Client: How does an antibody grip a helical surface where acidic side chains sit beside a greasy patch? My target is CCR4-NOT transcription complex subunit 3 like protein, from Protostomia.

Target: MQIRREIERCLKKVSEGVETFEDIWQKVHNATNTNQKEKYEADLKKEIKKLQRLRDQIKTWMASIKN

Starting Fv: VH: QVQLVQSGAEVKKPGSSVKVSCKASGGSLSNSRVSWVRQAPGQGLEWMGWISVRRGRTNYAQKFQGRVIITADESSNTAYMELNSLKSEDTAVYYCAKEEYDFTISDRLTIYRFLGIWGQGTMVTVSS VL: DIVLTQTPLSLPVSLGDQASISCRSSQSLLDGDGDNYLHWYLQKPGQSPKLLIYKASNRASGVPDRFSGSGSGTDFTLKISRVEAEDLGVYFCSQSSLYQPRTFGAGTKLELK

This is the structural model for those sequences.
């Protein structure tokens, strides 16, 4: 089914996004420069928003399957 | 399901090095972390470190910093742990484990990691 | 490092008994979202460890419902409602707190009387 393939595609993106989030989180923790830390915190916010959008998309597709 | 198969038992002399392999089948390690855990005879479990396979990023327990090298080869789906300057105290079964995760998204992201799939273990005996 | 203290270290039982194993953490394992960084593993004789419980109370795939985990913060409990022969072995708690090296409890050996 087309929707099932889309859910699977999003789940793969979530897996990659989790690793990206943790890499950036480590950079925030290790930053010694205020400008560098602020850059990584901004990158972290972007990654969280990306994962939120993927979760919301999956929820929407899961709801349409219930019908 | 992913399975992890480790290289065979090794007998080593003090001062030498050992490199244990951990090959995955049934799934890719690329977006995973692999941890290494050892267990001395009759003892508990001791975490040594992990590698993020695709990214090559490592984290070592302080006790092993400078003696352990954890690597991975994404194309062969295999992780490796090398322990240098072996001592008799390093006699143990060495396990690899694929990390699995759970996560929660609310106003923040929280990630929980645990050792979901373990290899069969590799006995390394260090004796003169 | 976060120290996990398991009690008892040895737990002799008869088949069909209830069993209870405690794990106490030197620091809180509770996250702001209400979940805990505490996991349980079972190592059967001659085998590698296997995940039993994750996030204090969630059973891993294929784990019978006679196993239950509870607790939060610093005090955690693993219960087995009716011990079967396949449950014998050593139980380890483990923590995966952020910014901390992973640690294990010393283990609780579940064995026949």
């Amino acid at each position: 089914m087309q929707i099932r393939r889309e859910i699977e595609r999003c789940l793969k993106k979530v897996s990659e996004g989790v690793e990206t989030f943790e890499d950036i989180w480590q950079k925030v923790h290790n930053a010694t420069n205020t400008n560098q830390k602020e850059k990584y915190e901004a990158d972290l916010k972007k990654e969280i928003k990306k994962l939120q959008r993927l979760r919301d998309q999956i929820k929407t597709w899961m709801a349409s399957i219930k019908n | 399901q992913v399975q992890l198969v480790q290289s065979g038992a090794e007998v080593k002399k003090p001062g030498s090095s050992v490199k244990v392999s951990c090959k995955a089948s049934g799934g890719s390690l690329s977006n995973s972390r692999v941890s290494w855990v050892r267990q001395a005879p009759g003892q508990g479990l001791e975490w040594m470190g992990w590698i993020s396979v695709r990214r090559g990023r490592t984290n070592y327990a302080q006790k092993f910093q400078g003696r352990v090298i954890i690597t991975a080869d994404e194309s062969s789906n295999t992780a490796y742990m090398e322990l240098n300057s072996l001592k008799s105290e390093d006699t143990a079964v060495y396990y690899c484990a694929k990390e699995e995760y759970d996560f929660t998204i609310s106003d923040r992201l929280t990630i929980y990691r645990f050792l979901g799939i373990w290899g069969q273990g590799t006995m390394v005996t260090v004796s003169s | 490092d976060i120290v996990l203290t398991q009690t008892p270290l040895s737990l002799p039982v008869s088949l069909g008994d209830q069993a209870s194993i405690s794990c106490r953490s030197s620091q809180s394992l509770l996250d702001g979202d209400g979940d805990n960084y505490l996991h349980w593993y079972l190592q059967k004789p001659g085998q590698s460890p296997k995940l039993l419980i994750y996030k204090a109370s969630n059973r891993a795939s294929g784990v019978p419902d006679r196993f239950s985990g509870s607790g939060s913060g610093t005090d955690f409990t693993l219960k087995i409602s009716r011990v079967e022969a396949e449950d014998l072995g050593v139980y380890f708690c483990s923590q995966s707190s952020l910014y901390q090296p992973r640690t294990f409890g010393a283990g609780t050996k579940l064995e026949l009387k």

Consultant: It must accommodate both charge and exposed hydrocarbon. Every structure and binding effect here is computed, not measured. H: and L: mark the binder's heavy and light chains, target residues have no prefix, and numbering is sequential along each chain.

Client: Can I order H:S52Y with H:I111V without risking binding? H:Ser52 hydrogen-bonds to Glu19, and H:Ile111 in CDR-H3 rests against Val18, Phe21 and Glu22.

Consultant: Yes, predicted binding improves, so both carry forward. H:Tyr52 hydrogen-bonds to Glu16 and lies against it and Glu19, while H:Val111 keeps only Val18. The ring's broader coverage may help, though neither change is isolated.

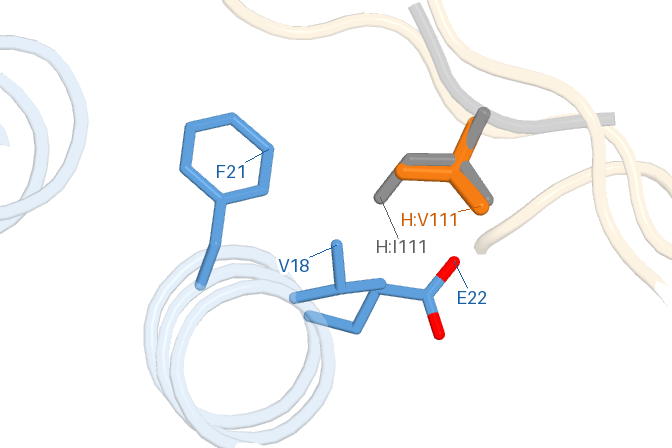
H:I111V beside Val18, Phe21 and Glu22, with the old side chain gray, the new orange and target residues blue. Throughout, dashed lines are the polar contacts of just the one model drawn; the text goes by what most predictions agree on, which may be fewer bonds.

Client: My colleague expects H:R33Q, H:Y52K and H:R113K together to bind more poorly. Is that true? Both arginines form salt bridges with Glu19 and Glu22, and the tyrosine covers Glu16 and Glu19.

Consultant: Yes, the prediction agrees. H:Gln33 has no stable contact, H:Lys113 keeps only Glu22, and H:Lys52 pairs with Glu22 and Asp23. All three let go of Glu19, a plausible cost.

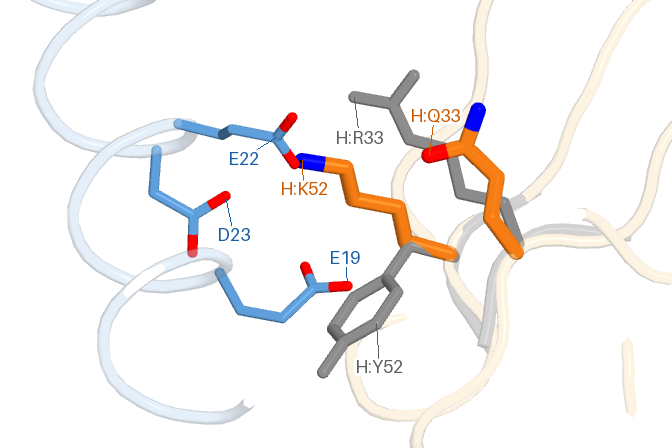
H:Y52K and H:R33Q near Glu19, Glu22 and Asp23, with the old binder overlaid on the new pose.

Client: Does combining H:R108I, H:V111I and L:Y99S weaken predicted binding? H:Arg108 grazes Ile48, H:Val111 meets Val18, and L:Tyr99 brushes Trp25 and His29.

Consultant: No, predicted binding looks unaffected, and the variant is set aside. H:Ile111 regains Phe21 and Glu22, while the other two stay peripheral. Apparently H:111 accommodates either branched side chain.

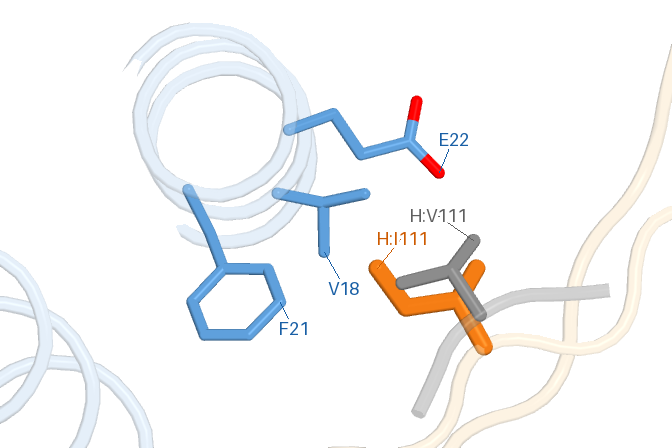
H:V111I beside Val18, Phe21 and Glu22.

Client: Is H:S106E with H:R108L worth synthesizing for tighter binding, going by the predictions? H:Ser106 has a backbone hydrogen bond with Gln52, and H:Arg108 only skims Ile48.

Consultant: No, it is predicted to bind worse. H:Glu106 pairs with Lys59 and H:Leu108 meets Val14 and Arg55, but the Gln52 bond disappears and H:Ile105 leaves Leu51. CDR-H3 seems to shift out of a better seat.

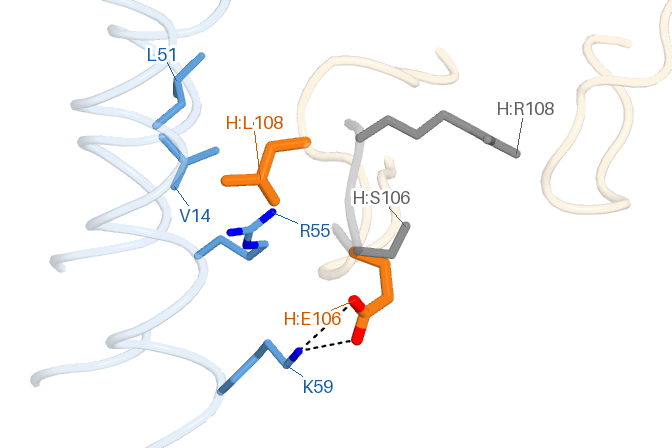
H:R108L and H:S106E near Val14, Leu51, Arg55 and Lys59, with the old binder overlaid on the new pose.

Client: Can I safely order H:R113K alone? That CDR-H3 arginine bridges Glu19 and Glu22.

Consultant: No, binding is expected to drop. Lysine keeps the charge but pairs only with Glu22. Its single amine probably cannot span two acids as arginine's broad guanidinium does.

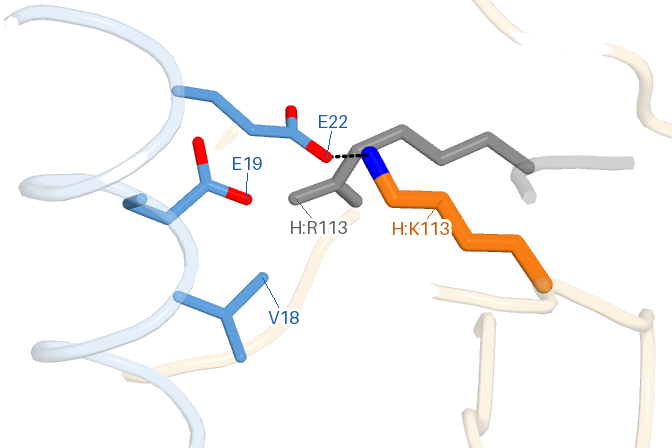
H:R113K near Val18, Glu19 and Glu22.

Client: My colleague expects poorer binding from H:L109Y with H:R113H. Do you? H:Leu109 sits against Val18, Phe21 and Leu51, and H:Arg113 holds its two glutamates.

Consultant: Yes, predicted binding is poorer. No reliable pose emerges, so contacts cannot explain it. Tyrosine might be too bulky or polar for that patch, but either change could be responsible.

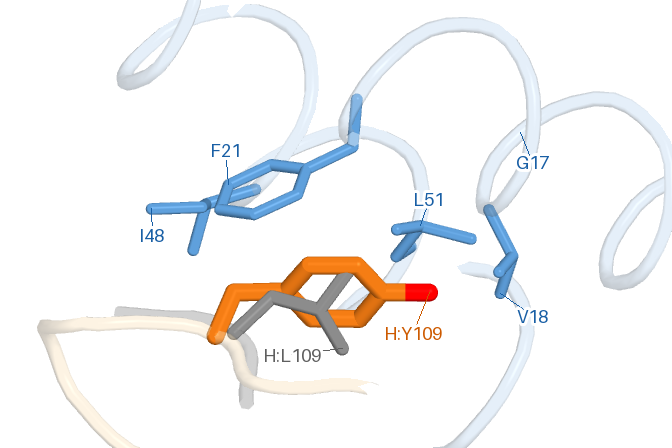
H:L109Y overlaid on the earlier design's pose, near Val18, Phe21, Ile48 and Leu51.

Client: Does H:Y52K alone weaken modelled binding? This CDR-H2 tyrosine lies across Glu16 and Glu19, hydrogen-bonding to the former.

Consultant: Yes, in the prediction it does. Lysine forms salt bridges with Glu19 and Asp23, but H:Arg55 loses its bridge to Glu16 and H:Arg57 its bridge to Glu19. Another cation may simply compete with its neighbours while sacrificing the ring's coverage.

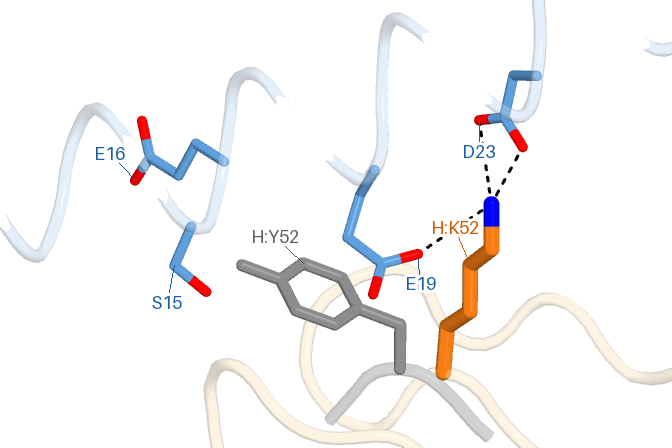
H:Y52K near Ser15, Glu16, Glu19 and Asp23.

Client: Is H:L109V worth making for a tighter grip? The leucine touches Val18, Phe21 and Leu51.

Consultant: Probably not; computed binding looks unchanged, so leucine stays. Valine keeps Phe21 and Leu51 and exchanges Val18 for Ile48, apparently an even hydrophobic trade.

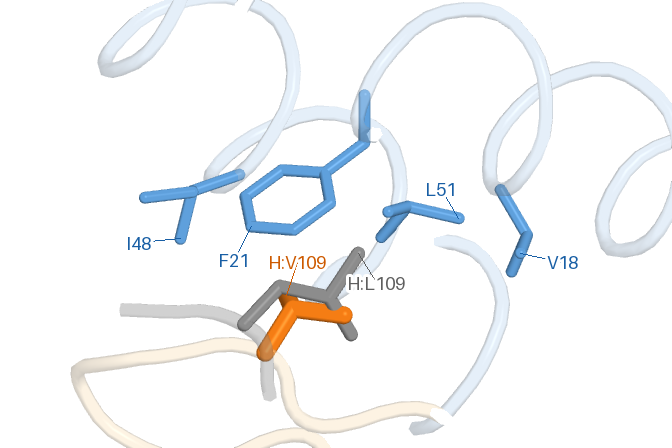
H:L109V among Val18, Phe21, Ile48 and Leu51.

Client: Can I order H:Y101F without worrying? H:Tyr101 in CDR-H3 hydrogen-bonds to Ser15.

Consultant: Yes, binding is predicted to improve, and this becomes the best design so far. Without its hydroxyl, the ring settles against Val14 and Ser15. Nonpolar contact may be worth more here than a hydrogen bond that water could also supply.

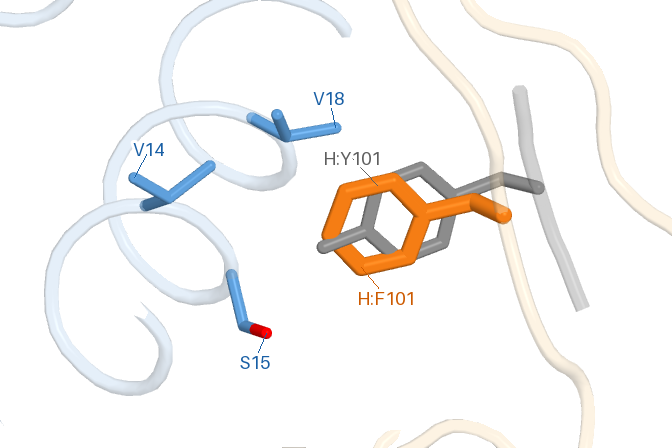
H:Y101F beside Val14, Ser15 and Val18.

Client: Is the variant with H:N31L, H:E100D and H:R113H predicted to bind worse, as my colleague suspects? H:Asn31 in CDR-H1 touches Lys12 and has a backbone hydrogen bond with Ser15. H:Glu100 has no lasting contact, and H:Arg113 bridges Glu19 and Glu22.

Consultant: No, modelled binding is stronger, and all three are kept. H:Leu31 lies along Lys12 and Glu16, H:His113 touches and hydrogen-bonds to Glu22, and H:Asp100 stays uninvolved. Leucine may exploit the hydrocarbon stems of those charged residues, though the credit cannot be divided. A double salt bridge at H:113 appears dispensable in this setting.

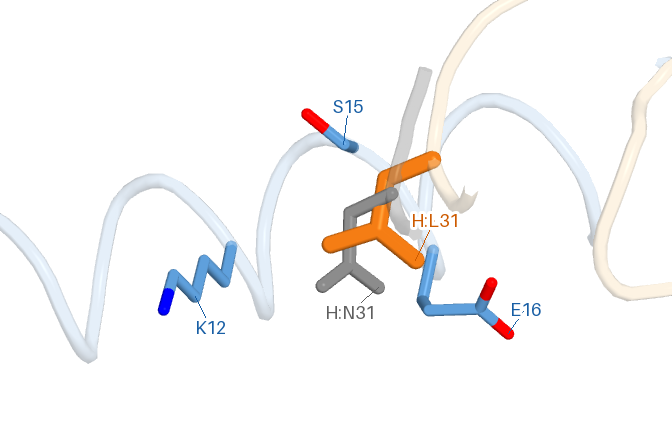
H:N31L beside Lys12, Ser15 and Glu16.

Client: Does combining H:R57L, H:I105P and H:S106A weaken computed binding? H:Arg57 pairs with Glu19 and touches Asp23. H:Ile105 contacts Ile48, Leu51, Gln52 and Arg55, and backbone hydrogen bonds link it to Arg55 and H:Ser106 to Gln52.

Consultant: Yes, the predicted loss is large. Without a dependable pose, explanations are guesses: proline lacks an amide hydrogen and may distort the loop, while leucine cannot form a salt bridge.

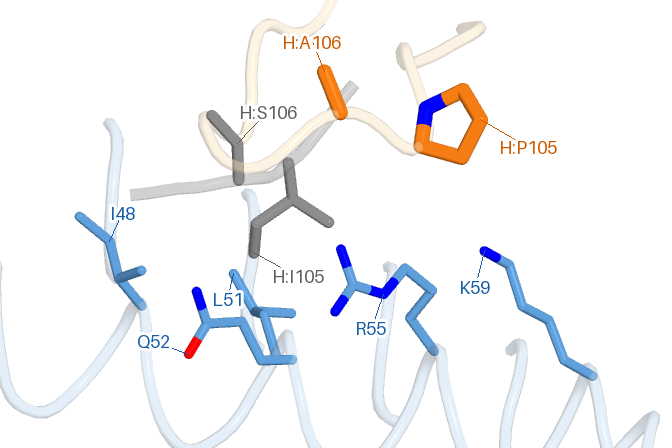
H:I105P and H:S106A overlaid on the earlier design's pose, near Ile48, Leu51, Gln52 and Arg55.

Client: Is H:S106Q with H:L109F worth synthesizing, judging by predicted affinity? The serine bonds to Gln52, and the leucine now touches Phe21 and Leu51.

Consultant: No, it is expected to bind worse. H:Phe109 adds Val18 and Ile48, but H:Gln106 loses the Gln52 bond and merely grazes Arg55, and H:Val111 loses a contact with Glu22. The missing bond or crowding by the ring could outweigh the wider coverage.

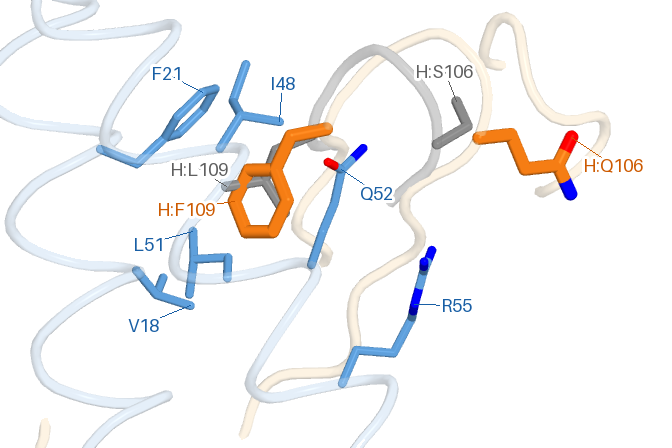
H:L109F and H:S106Q near Val18, Phe21, Ile48, Leu51, Gln52 and Arg55.

Client: Can I order H:F103V, H:L109V and L:Y99S together without losing binding? H:Phe103 touches Val14, H:Leu109 meets Phe21 and Leu51, and L:Tyr99 now lies against Trp25 and His29, hydrogen-bonding to the tryptophan.

Consultant: Yes, predicted binding improves, and all three carry forward. H:Val103 moves to Val18, H:Val109 adds Ile48, and L:Ser99 only brushes Trp25. Smaller side chains may seat CDR-H3 better. H:L109V alone is neutral in an earlier design, so the gain may come from its companions or the combination.

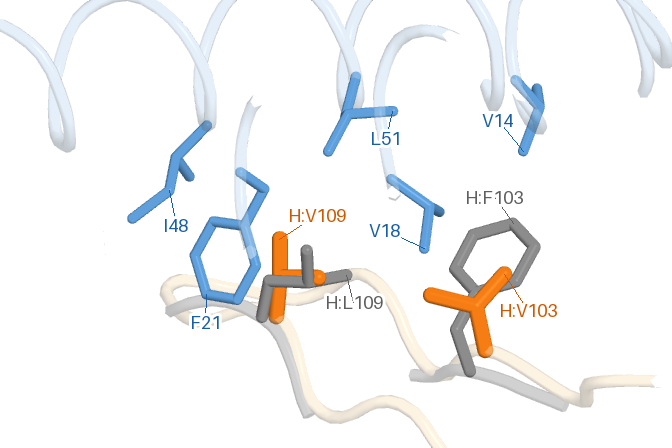
H:L109V and H:F103V among Val14, Val18, Phe21, Ile48 and Leu51.

Client: My colleague expects H:T110I, H:F114Y and H:G116A together to bind more poorly than the best design so far. Your opinion? None of these CDR-H3 residues steadily touches the target.

Consultant: No, computed binding is comparable, and they are not adopted. The replacements also stay off the target, probably explaining the indifference. H:Arg55 gains salt bridges to Glu19 and Asp23 without evident benefit.

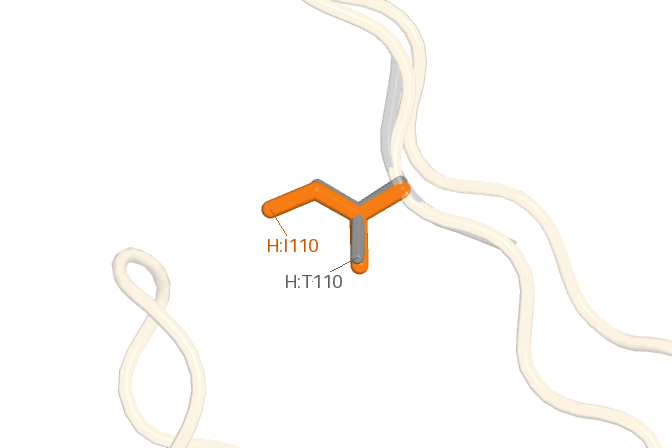
H:T110I, with no target residue near enough to draw.

Client: Does combining H:R33Y, H:R55I and H:S106N weaken modelled binding? H:Arg33 pairs with Glu22, and H:Ser106 bonds to Gln52. H:Arg55 pairs with Glu16, touches Glu19 and hydrogen-bonds to Thr20.

Consultant: Yes, predicted binding falls sharply, and the pose is too uncertain to read contacts from. Removing two cations from an acidic face is a plausible cause, although the asparagine may contribute.

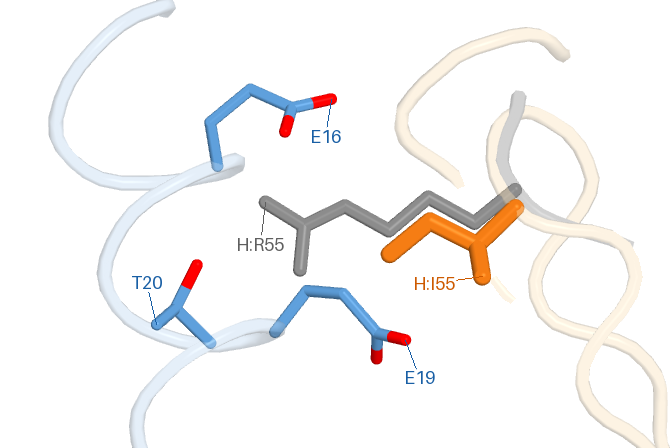
H:R55I overlaid on the earlier design's pose, near Glu16, Glu19 and Thr20.

Client: Which design comes out best overall?

Consultant: The one carrying H:N31L, H:S52Y, H:E100D, H:Y101F, H:F103V, H:L109V, H:I111V, H:R113H and L:Y99S. It is predicted to bind far better than the start, with a confidently modelled interface.

Final Fv: VH: QVQLVQSGAEVKKPGSSVKVSCKASGGSLSLSRVSWVRQAPGQGLEWMGWIYVRRGRTNYAQKFQGRVIITADESSNTAYMELNSLKSEDTAVYYCAKEDFDVTISDRVTVYHFLGIWGQGTMVTVSS VL: DIVLTQTPLSLPVSLGDQASISCRSSQSLLDGDGDNYLHWYLQKPGQSPKLLIYKASNRASGVPDRFSGSGSGTDFTLKISRVEAEDLGVYFCSQSSLSQPRTFGAGTKLELK

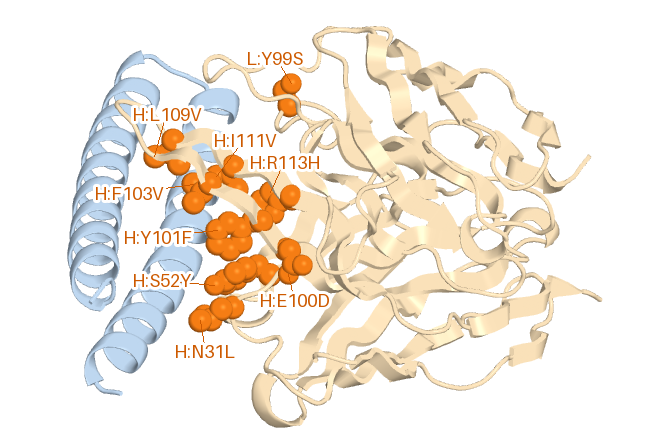
The whole final complex, with the target pale blue, the binder pale orange and side chains that differ from the start as orange spheres.

Client: So what does this target want from a binder?

Consultant: Along the acidic stripe of Glu16, Glu19, Glu22 and Asp23, the predictions favor keeping arginines at H:33, H:55 and H:57, with tyrosine at H:52. H:113 suits arginine, or histidine when accompanied by H:Leu31 and H:Asp100.

Around Val18, Phe21, Ile48 and Leu51, they favor nonpolar side chains: phenylalanine at H:101, isoleucine at H:105 and compact valines at H:103, H:109 and H:111, though the valines gain only in combinations. They also favor preserving the backbone hydrogen bonds of H:Ile105 with the target's Arg55 and of H:Ser106 with Gln52.

They argue most directly against lysine at H:52 or H:113, so positive charge alone is not enough. Less certainly, because these changes come in groups, they discourage aromatics at H:109, proline at H:105, replacing H:Ser106 and removing the three arginines that face the acids.